Nanobody changes against Crateriforma conspicua adenylate kinase

The target, adenylate kinase from Crateriforma conspicua: MNASNRRGVDHNDAPVFRIVFIGPPGAGKGTQCRRLSERLSIPHLSTGEMLRATKDGSEVGALVASHIDGGRLAPDDLVMKILTRRLEKADCSSGYLLDGFPRNVQQARLMDDYLSSQDEQLTHVISLCVPQEILIERLARRAETEDRDDDTDETIRVRLEIFESQTRPVLDYYRQSGILTDVDGTGTMDEVSQRLLACVV

The starting nanobody, numbered sequentially rather than by an antibody scheme: EVQLVESGGGLVQTGDSLRLSCAASGSIPPDSVMAWFRQAPGKQRELVARVSWLGITYYADFAKVRFTISRDTAKQTVYLQMSSLRPEDTAVYYCAVIDVDRSYWGQGTQVTVSS

In silico complex, binder last:
């Protein structure tokens, strides 16, 4: 693999960013993903939003509706289909920032297999790290200001436990390949944004 | 869409037992937690018990001795066995499936314990 591909630069010397962003609920992931994607001029791709949008009667929405409304989980191959169709659009030619994917090791392997088939690879995997007590405080404060009915202290703690259990194997997968950077997500929004930008430029 | 259907509630006497059941229609996320919550009149909804996809259970203090949660993964069903019921257990009991992204809730089943 030549040095230009390792640094995310293609043959025309324009930088290419293929970023996976991992962070728990309450870490400020959405805001930080938006800021970073704007600074790098790449799309921020949230799989949660893509799945919700596909229920709106679009062609992709019909595929999601046929699986989910039929009482079936969105299997990994459907998620990959939705994602890869999005990645093939012209605005992703200089890269993208993935938010909410992969959620398990099988998805991580499927993504790597897809990119390898295109003679491409992820350039960065970023894990935004915030202590659990800070996450709980932020989520409780958000629930008060955003009127989130389902965010009690008990459900917040359960969601954080689920996230930790799902995410640990994914982080181990990327750590073994040497592509993972852990970023301190504490401090001000601007301080975290600066740390994140420094990881990729 | 995931829909949760509770059953097994009703009117009972102090000291009686009840078994609540909740079946999910549609596929639930494989790493989800299934749970029972309750809400008495004028009170906030509170956790009773939960069980993970690995079978790990947690109970609120008031439930530890008298209640047992279990799940049947193949049937996508969670149960709450309640024994030695007391008037203070009177509440609407809600089934929940909790995923990292969202929670799914049933409509609730009324349990009333007369003295």
């Amino acid at each position: 693999m030549n040095a230009s591909n390792r640094r995310g630069v293609d043959h025309n010397d324009a930088p290419v960013f293929r970023i996976v962003f991992i962070g728990p609920p309450g870490a400020g992931k959405g805001t930080q993903c938006r800021r970073l994607s704007e600074r790098l001029s790449i799309p921020h791709l949230s799989t949660g939003e893509m799945l919700r949008a596909t229920k709106d009667g679009s062609e992709v929405g019909a595929l999601v509706a046929s699986h989910i409304d039929g009482g079936r989980l969105a299997p990994d191959d459907l998620v990959m289909k939705i994602l890869t169709r999005r990645l093939e659009k012209a605005d992703c030619s200089s890269g993208y920032l993935l938010d909410g994917f992969p959620r398990n090791v099988q998805q991580a392997r499927l993504m790597d297999d897809y990119l390898s088939s295109q003679d491409e690879q992820l350039t960065h995997v970023i894990s935004l790290c915030v202590p659990q007590e800070i996450l709980i405080e932020r989520l409780a404060r958000r629930a008060e200001t955003e009127d989130r009915d389902d965010d009690t202290d008990e459900t917040i703690r359960v969601r954080l436990e689920i996230f930790e259990s799902q995410t640990r194997p994914v982080l181990d997968y990327y750590r073994q390949s040497g592509i993972l950077t852990d970023v301190d997500g504490t401090g001000t929004m601007d301080e975290v944004s600066q740390r994140l930008l420094a990881c990729v430029v | 869409e995931v829909q949760l259907v509770e059953s097994g509630g009703g009117l009972v006497q102090t000291g009686d037992s009840l078994r609540l059941s909740c079946a999910a229609s549609g596929s639930i996320p494989p790493d989800s937690v299934m749970a029972w919550f309750r809400q008495a009149p004028g009170k906030q909804r509170e956790l009773v018990a939960r069980v993970s996809w690995l079978g790990i259970t947690y109970y609120a203090d008031f439930a530890k001795v008298r209640f047992t949660i279990s799940r049947d993964t193949a049937k996508q069903t969670v149960y709450l066995q309640m024994s030695s019921l007391r008037p203070e257990d009177t509440a609407v009991y809600y089934c929940a499936v909790i995923d990292v992204d969202r929670s799914y809730w049933g409509q609730g089943t009324q349990v009333t314990v007369s003295s």

All structures and outcomes here were computed, with predicted interface quality standing in for measured affinity.

1. The first mutant carried D101G, in CDR3, and predicted binding declined. D101 had formed a salt bridge with target R103, and with glycine the complex could not be placed reliably. Losing the charge, loosening the loop, or both could have been responsible.

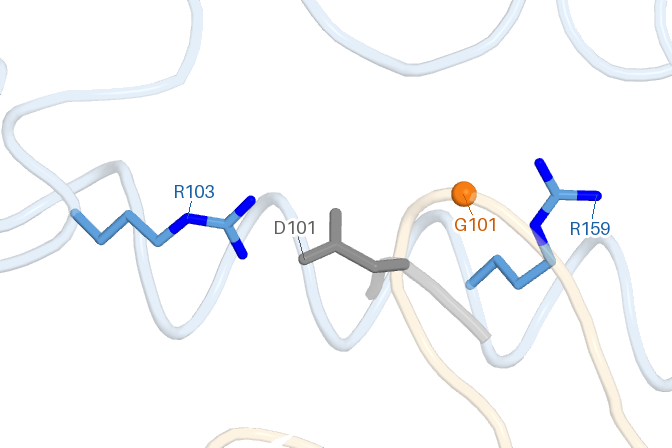
D101G beside target R103 and R159, with the old side chain gray, the new one orange and target residues blue. Here and below, any dashes link polar atoms that lie close in one sampled model; the description keeps to bonds found in a majority of the models.

2. The binder bearing S27Q+R50V was predicted to engage the target less tightly than the working design. S27 in CDR1 had rested against target R72, while R50 in CDR2 had lain along target V158 and paired with E161. Valine cannot make that salt bridge, a plausible cost, but the mutant's pose was uncertain and neither change was tested alone.

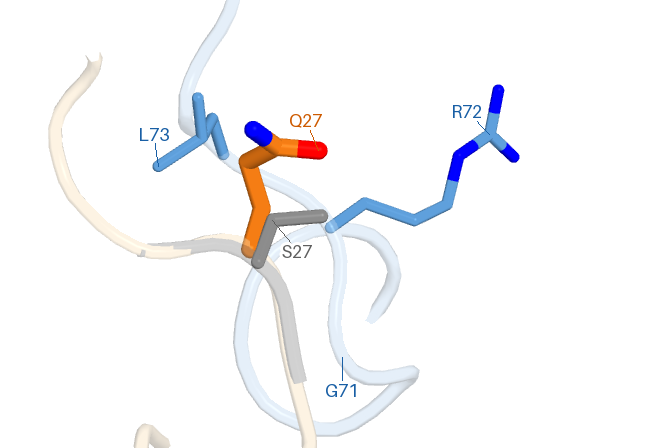
S27Q near target G71, R72 and L73, with the mutant laid onto the earlier pose.

3. Introduced into CDR1, P29E produced a gain in predicted binding and was kept. Proline had made no consistent contact, whereas glutamate formed a salt bridge with target R103, the likely source of the gain. Binder F37, I98 and S103 also picked up contacts with target E154, T155 and D150, respectively, while I98 left I162.

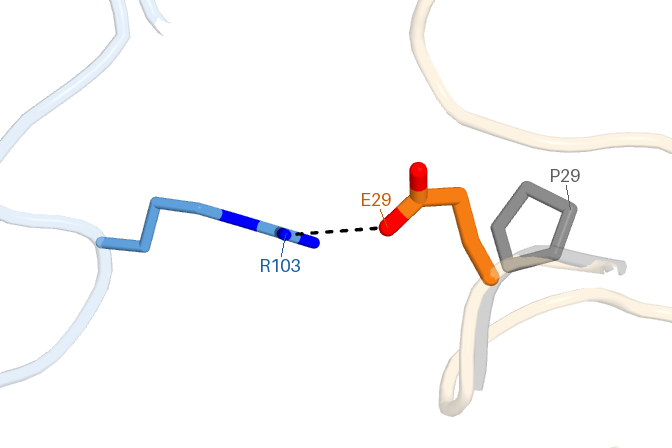
P29E and target R103, with the old binder laid onto the new pose.

4. V100I was made in CDR3, and the predicted outcome was essentially no change. Both residues nestled against target P25 and F163 and kept a backbone hydrogen bond to R159, so the extra carbon apparently fitted without adding anything. Valine stayed.

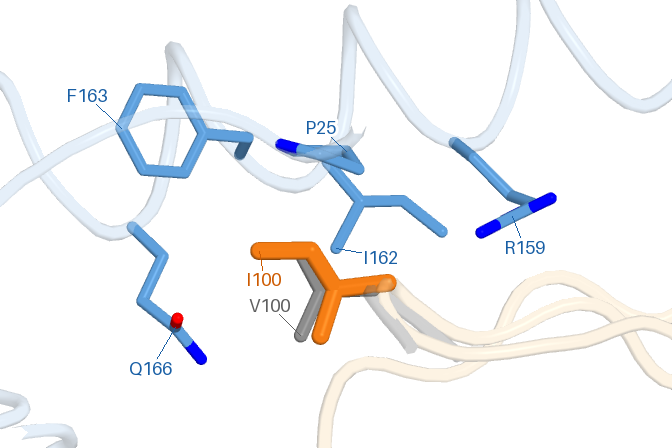
V100I among target P25, R159, I162, F163 and Q166.

5. The D31Y mutant was predicted to bind more tightly and became the working design. In CDR1, aspartate had made a salt bridge with target R103 and a hydrogen bond to Q166; tyrosine kept only the packing against Q166. Binder R50 gained a salt bridge with target E154. Perhaps D31 was dispensable with E29 and D101 already serving the same arginine, though the contacts did not fully explain the gain.

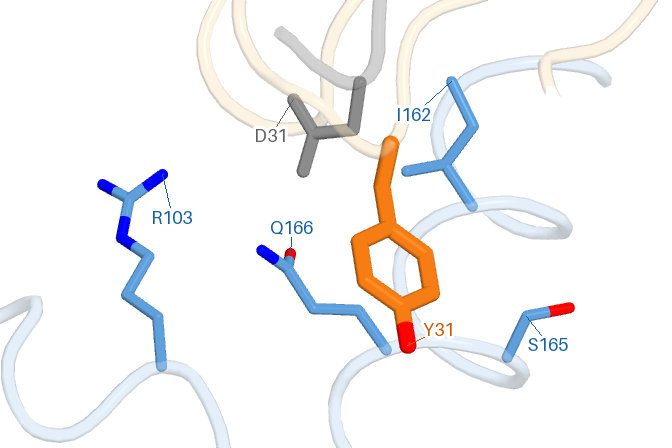
D31Y near target R103, I162, S165 and Q166.

6. S27E+D101W produced a loss in predicted binding. Serine had hydrogen-bonded to the backbone of target R72 and L73, and glutamate found no lasting partner. W101 kept the backbone hydrogen bond to target R159 but could only lean against R103. Losing that salt bridge fitted the D101G result, although S27E may have contributed.

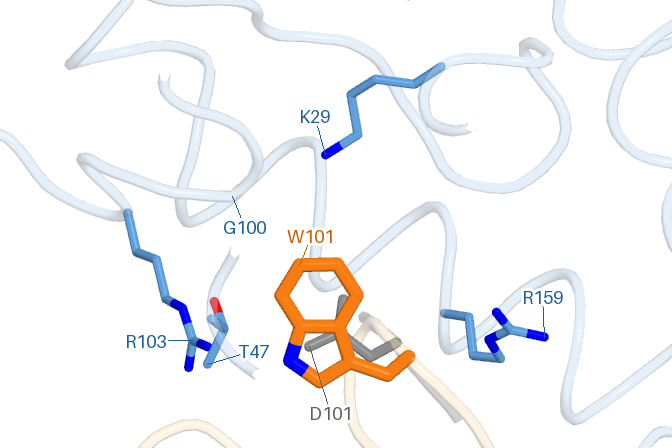
D101W with target K29, T47, G100, R103 and R159.

7. With I98Q in CDR3, predicted binding fell sharply. Isoleucine had lain against T155, V158 and R159 on a target helix, and the mutant had no well-defined pose. A polar amide was probably a poor match for this largely nonpolar patch.

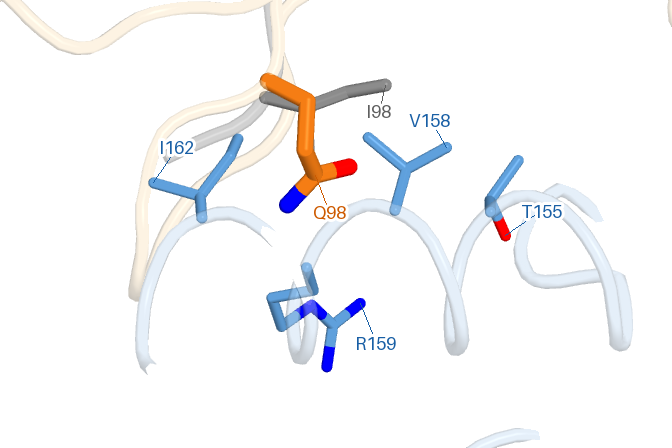
I98Q facing target T155, V158, R159 and I162.

8. V100I, now alongside Y31, was predicted to bind about as tightly as the working design. The contacts with target P25, F163 and R159 again survived intact, and valine was retained.

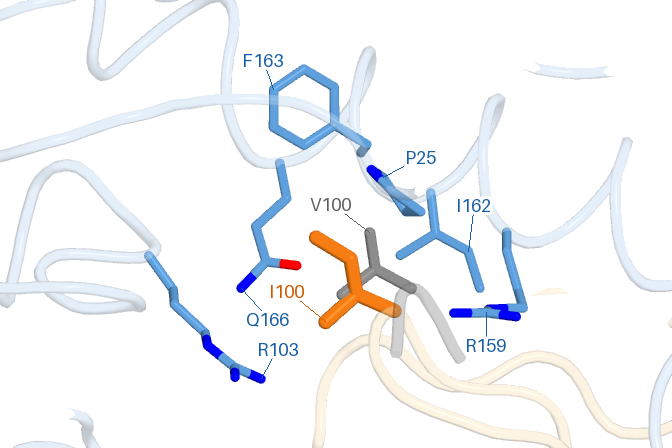
V100I with target P25, R103, R159, I162, F163 and Q166.

9. D99S, in CDR3, produced no net change in predicted binding and was not kept. D99 had paired with target R103 in the starting design, but by now it only grazed R159 and I162, as did serine. Its charge seemed unnecessary.

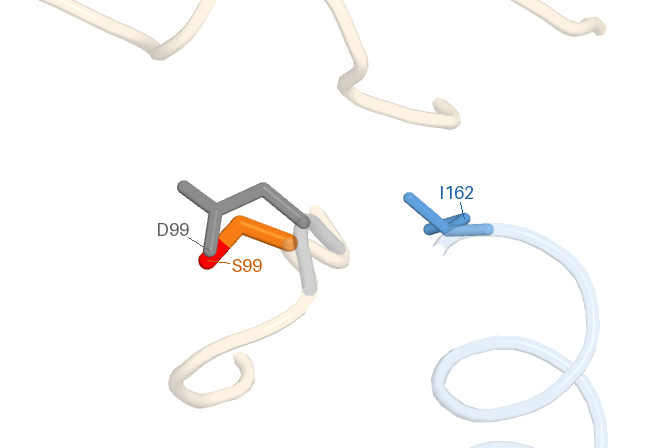
D99S next to target I162.

10. The next change was G26A, in CDR1, and predicted binding stayed about level. Glycine had just brushed target I68 and alanine held no contact, suggesting a peripheral position. Glycine remained.

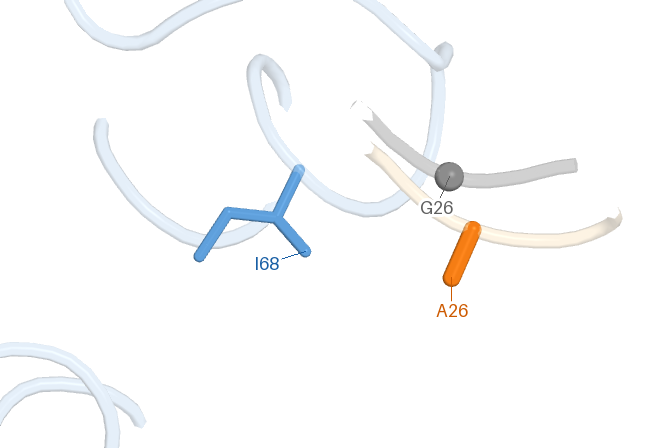
G26A near target I68.

11. The binder bearing Y31H+S103P was predicted to hold the target more tightly, and both changes were carried forward. H31 only skimmed target I162 and Q166, where tyrosine had packed against Q166. In CDR3, S103 had hydrogen-bonded to target D151 and the D150 backbone while touching D150 and T155; proline gave up those bonds and fitted against all three residues. A stiffer, well-seated loop might explain the gain, but the two changes were not separated.

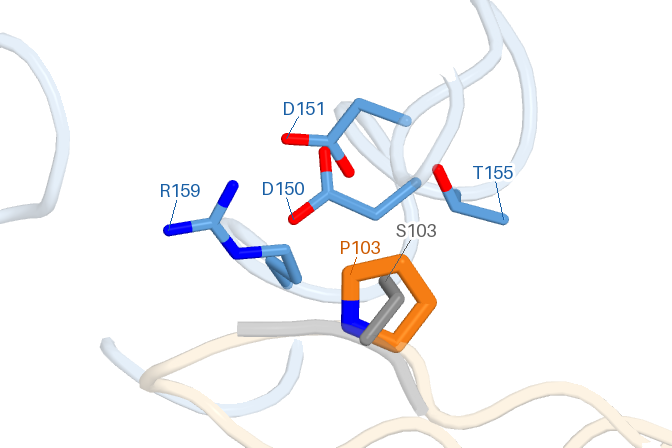
S103P beside target D150, D151, T155 and R159.

12. V100N+P103G produced a large loss in predicted binding, leaving no trustworthy pose. Asparagine put a polar group where valine had met target P25 and F163, and glycine removed the ring that had sat against target D150, D151 and T155. Either could have been costly.

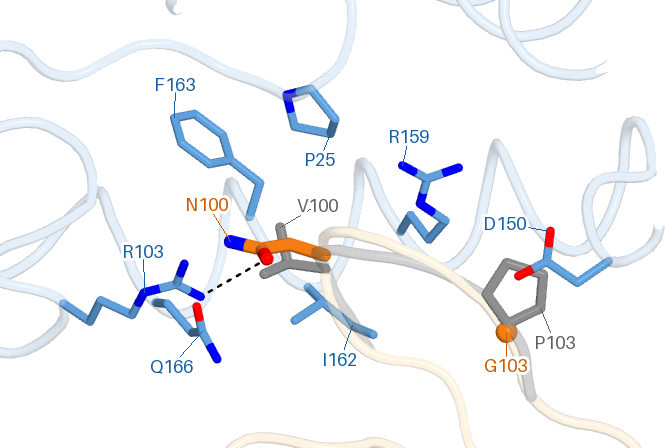
V100N+P103G with target P25, R103, D150, R159, I162, F163 and Q166.

13. V100Y was tried alone, and the predicted outcome was a steep decline. Tyrosine kept valine's contacts, reached target R103 and hydrogen-bonded to the backbone of target G23, but the pose shifted. A site that accepted isoleucine probably could not take an aromatic ring without displacing the binder.

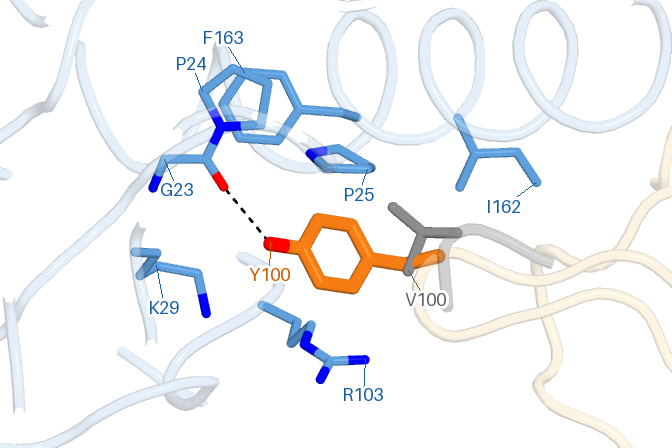
V100Y among target G23, P24, P25, K29, R103, I162 and F163.

14. The G26D+I98V mutant was predicted to bind about as well as the working design and was not adopted. Position 26 stayed clear of the target. V98 preserved the packing against target T155 and V158 and also touched R159, so a smaller branched hydrophobe appeared sufficient.

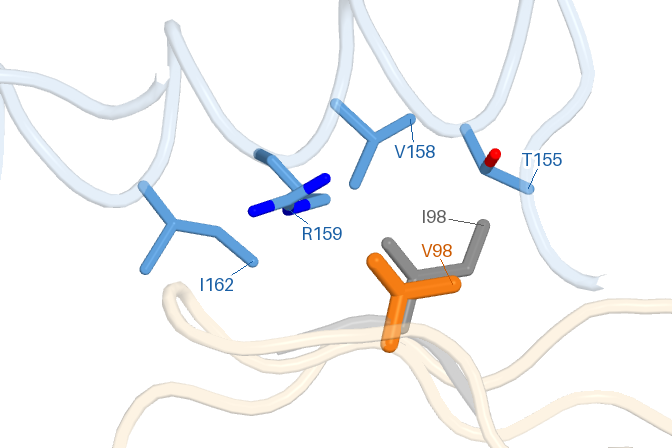
I98V against target T155, V158, R159 and I162.

15. D99P produced a loss in predicted binding. Proline grazed target R159 and I162 just as aspartate had, and binder P30 gained a contact with target L73, so the contacts offered no explanation. Since serine had been tolerated, proline's backbone constraint was a likelier cause than the missing charge.

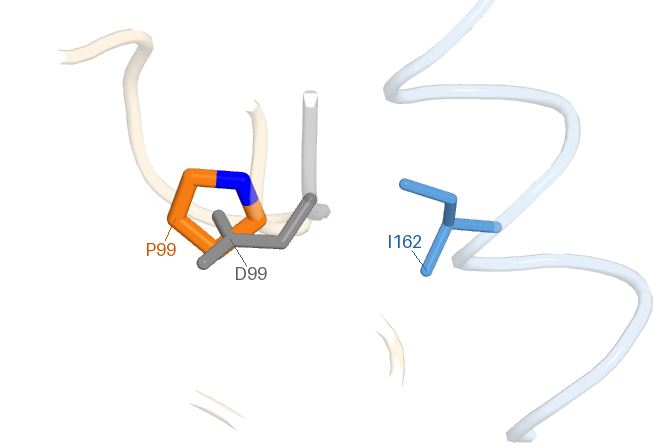
D99P next to target I162.

16. With I98Y, the predicted outcome was a large decline. Tyrosine still covered target T155 and V158, touched R159 and hydrogen-bonded to E154, while binder D99 and P103 gained contacts with R159. However, binder R50 lost its salt bridge with target E161. The bulky ring presumably disturbed the neighboring fit more than its new contacts could repay.

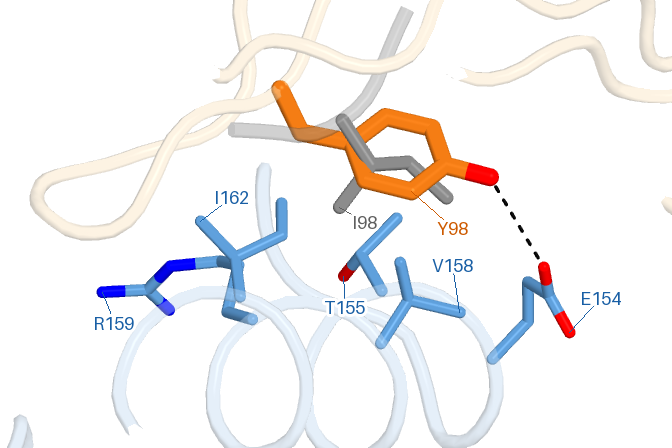
I98Y with target E154, T155, V158, R159 and I162.

17. The binder bearing W53F+V100P was predicted to engage the target far less tightly. W53 in CDR2 had covered target I162 and S165, whereas the smaller phenylalanine made no stable contact. P100 retained target F163 and the backbone bond to R159 but traded P25 for I162. Both nonpolar contacts were altered, so neither change could be singled out.

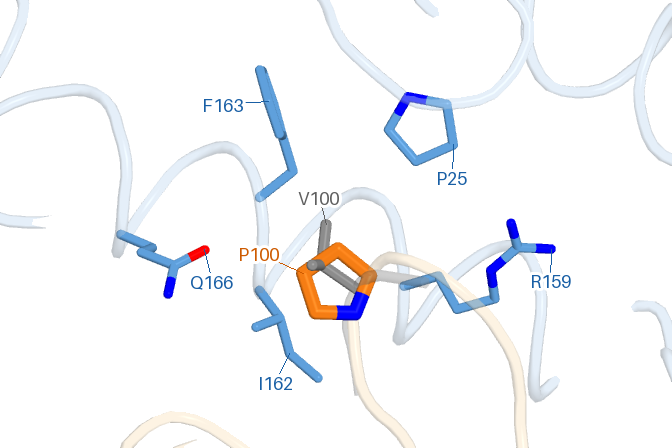
V100P among target P25, R159, I162, F163 and Q166.

18. S27T+P103V produced a loss in predicted binding. Threonine brushed target I68, where serine by then had no regular contact. V103 kept target T155 but lost D150 and D151, consistent with proline suiting that loop better, though S27T could have shared in the loss.

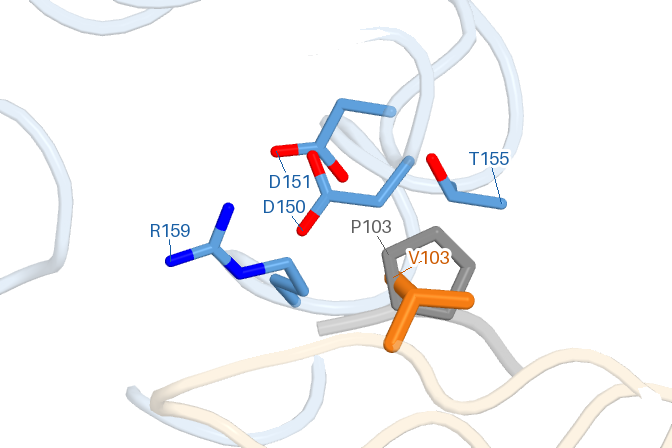
P103V beside target D150, D151, T155 and R159.

The best design came from mutant 11 and carried P29E+D31H+S103P relative to the start. It was predicted to bind far better than the starting nanobody, with moderate confidence in the modelled interface.

Its sequence: EVQLVESGGGLVQTGDSLRLSCAASGSIEPHSVMAWFRQAPGKQRELVARVSWLGITYYADFAKVRFTISRDTAKQTVYLQMSSLRPEDTAVYYCAVIDVDRPYWGQGTQVTVSS

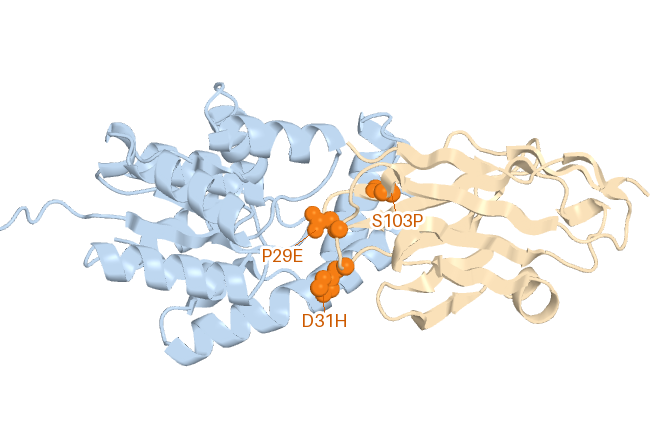
The final complex, with the target pale blue, the binder pale orange and side chains that differ from the start as orange spheres.

Against this target, the predictions favored compact, branched hydrophobes at two CDR3 positions, isoleucine or valine at both: 98 against target T155 and V158, and 100 against P25 and F163. They also favored acids at binder positions 29 and 101 to pair with target R103, while those at 31 and 99 were dispensable.

Around that core, the best model used binder R50 to pair with target E161, W53 to cover I162 and S165, and P103 to fit against D150, D151 and T155, although these positions were changed only in pairs. Binder V33 and framework residues F37, L47 and W105 added packing but were never varied, and position 26 appeared to matter little.

The predictions argued against tyrosine at 98 or 100, glutamine at 98, proline at 99 and removing the acid at 101. Polar or proline replacements at 100 also fared poorly, though only alongside other changes. Extra contacts did not rescue side chains that seemed too large for their sites.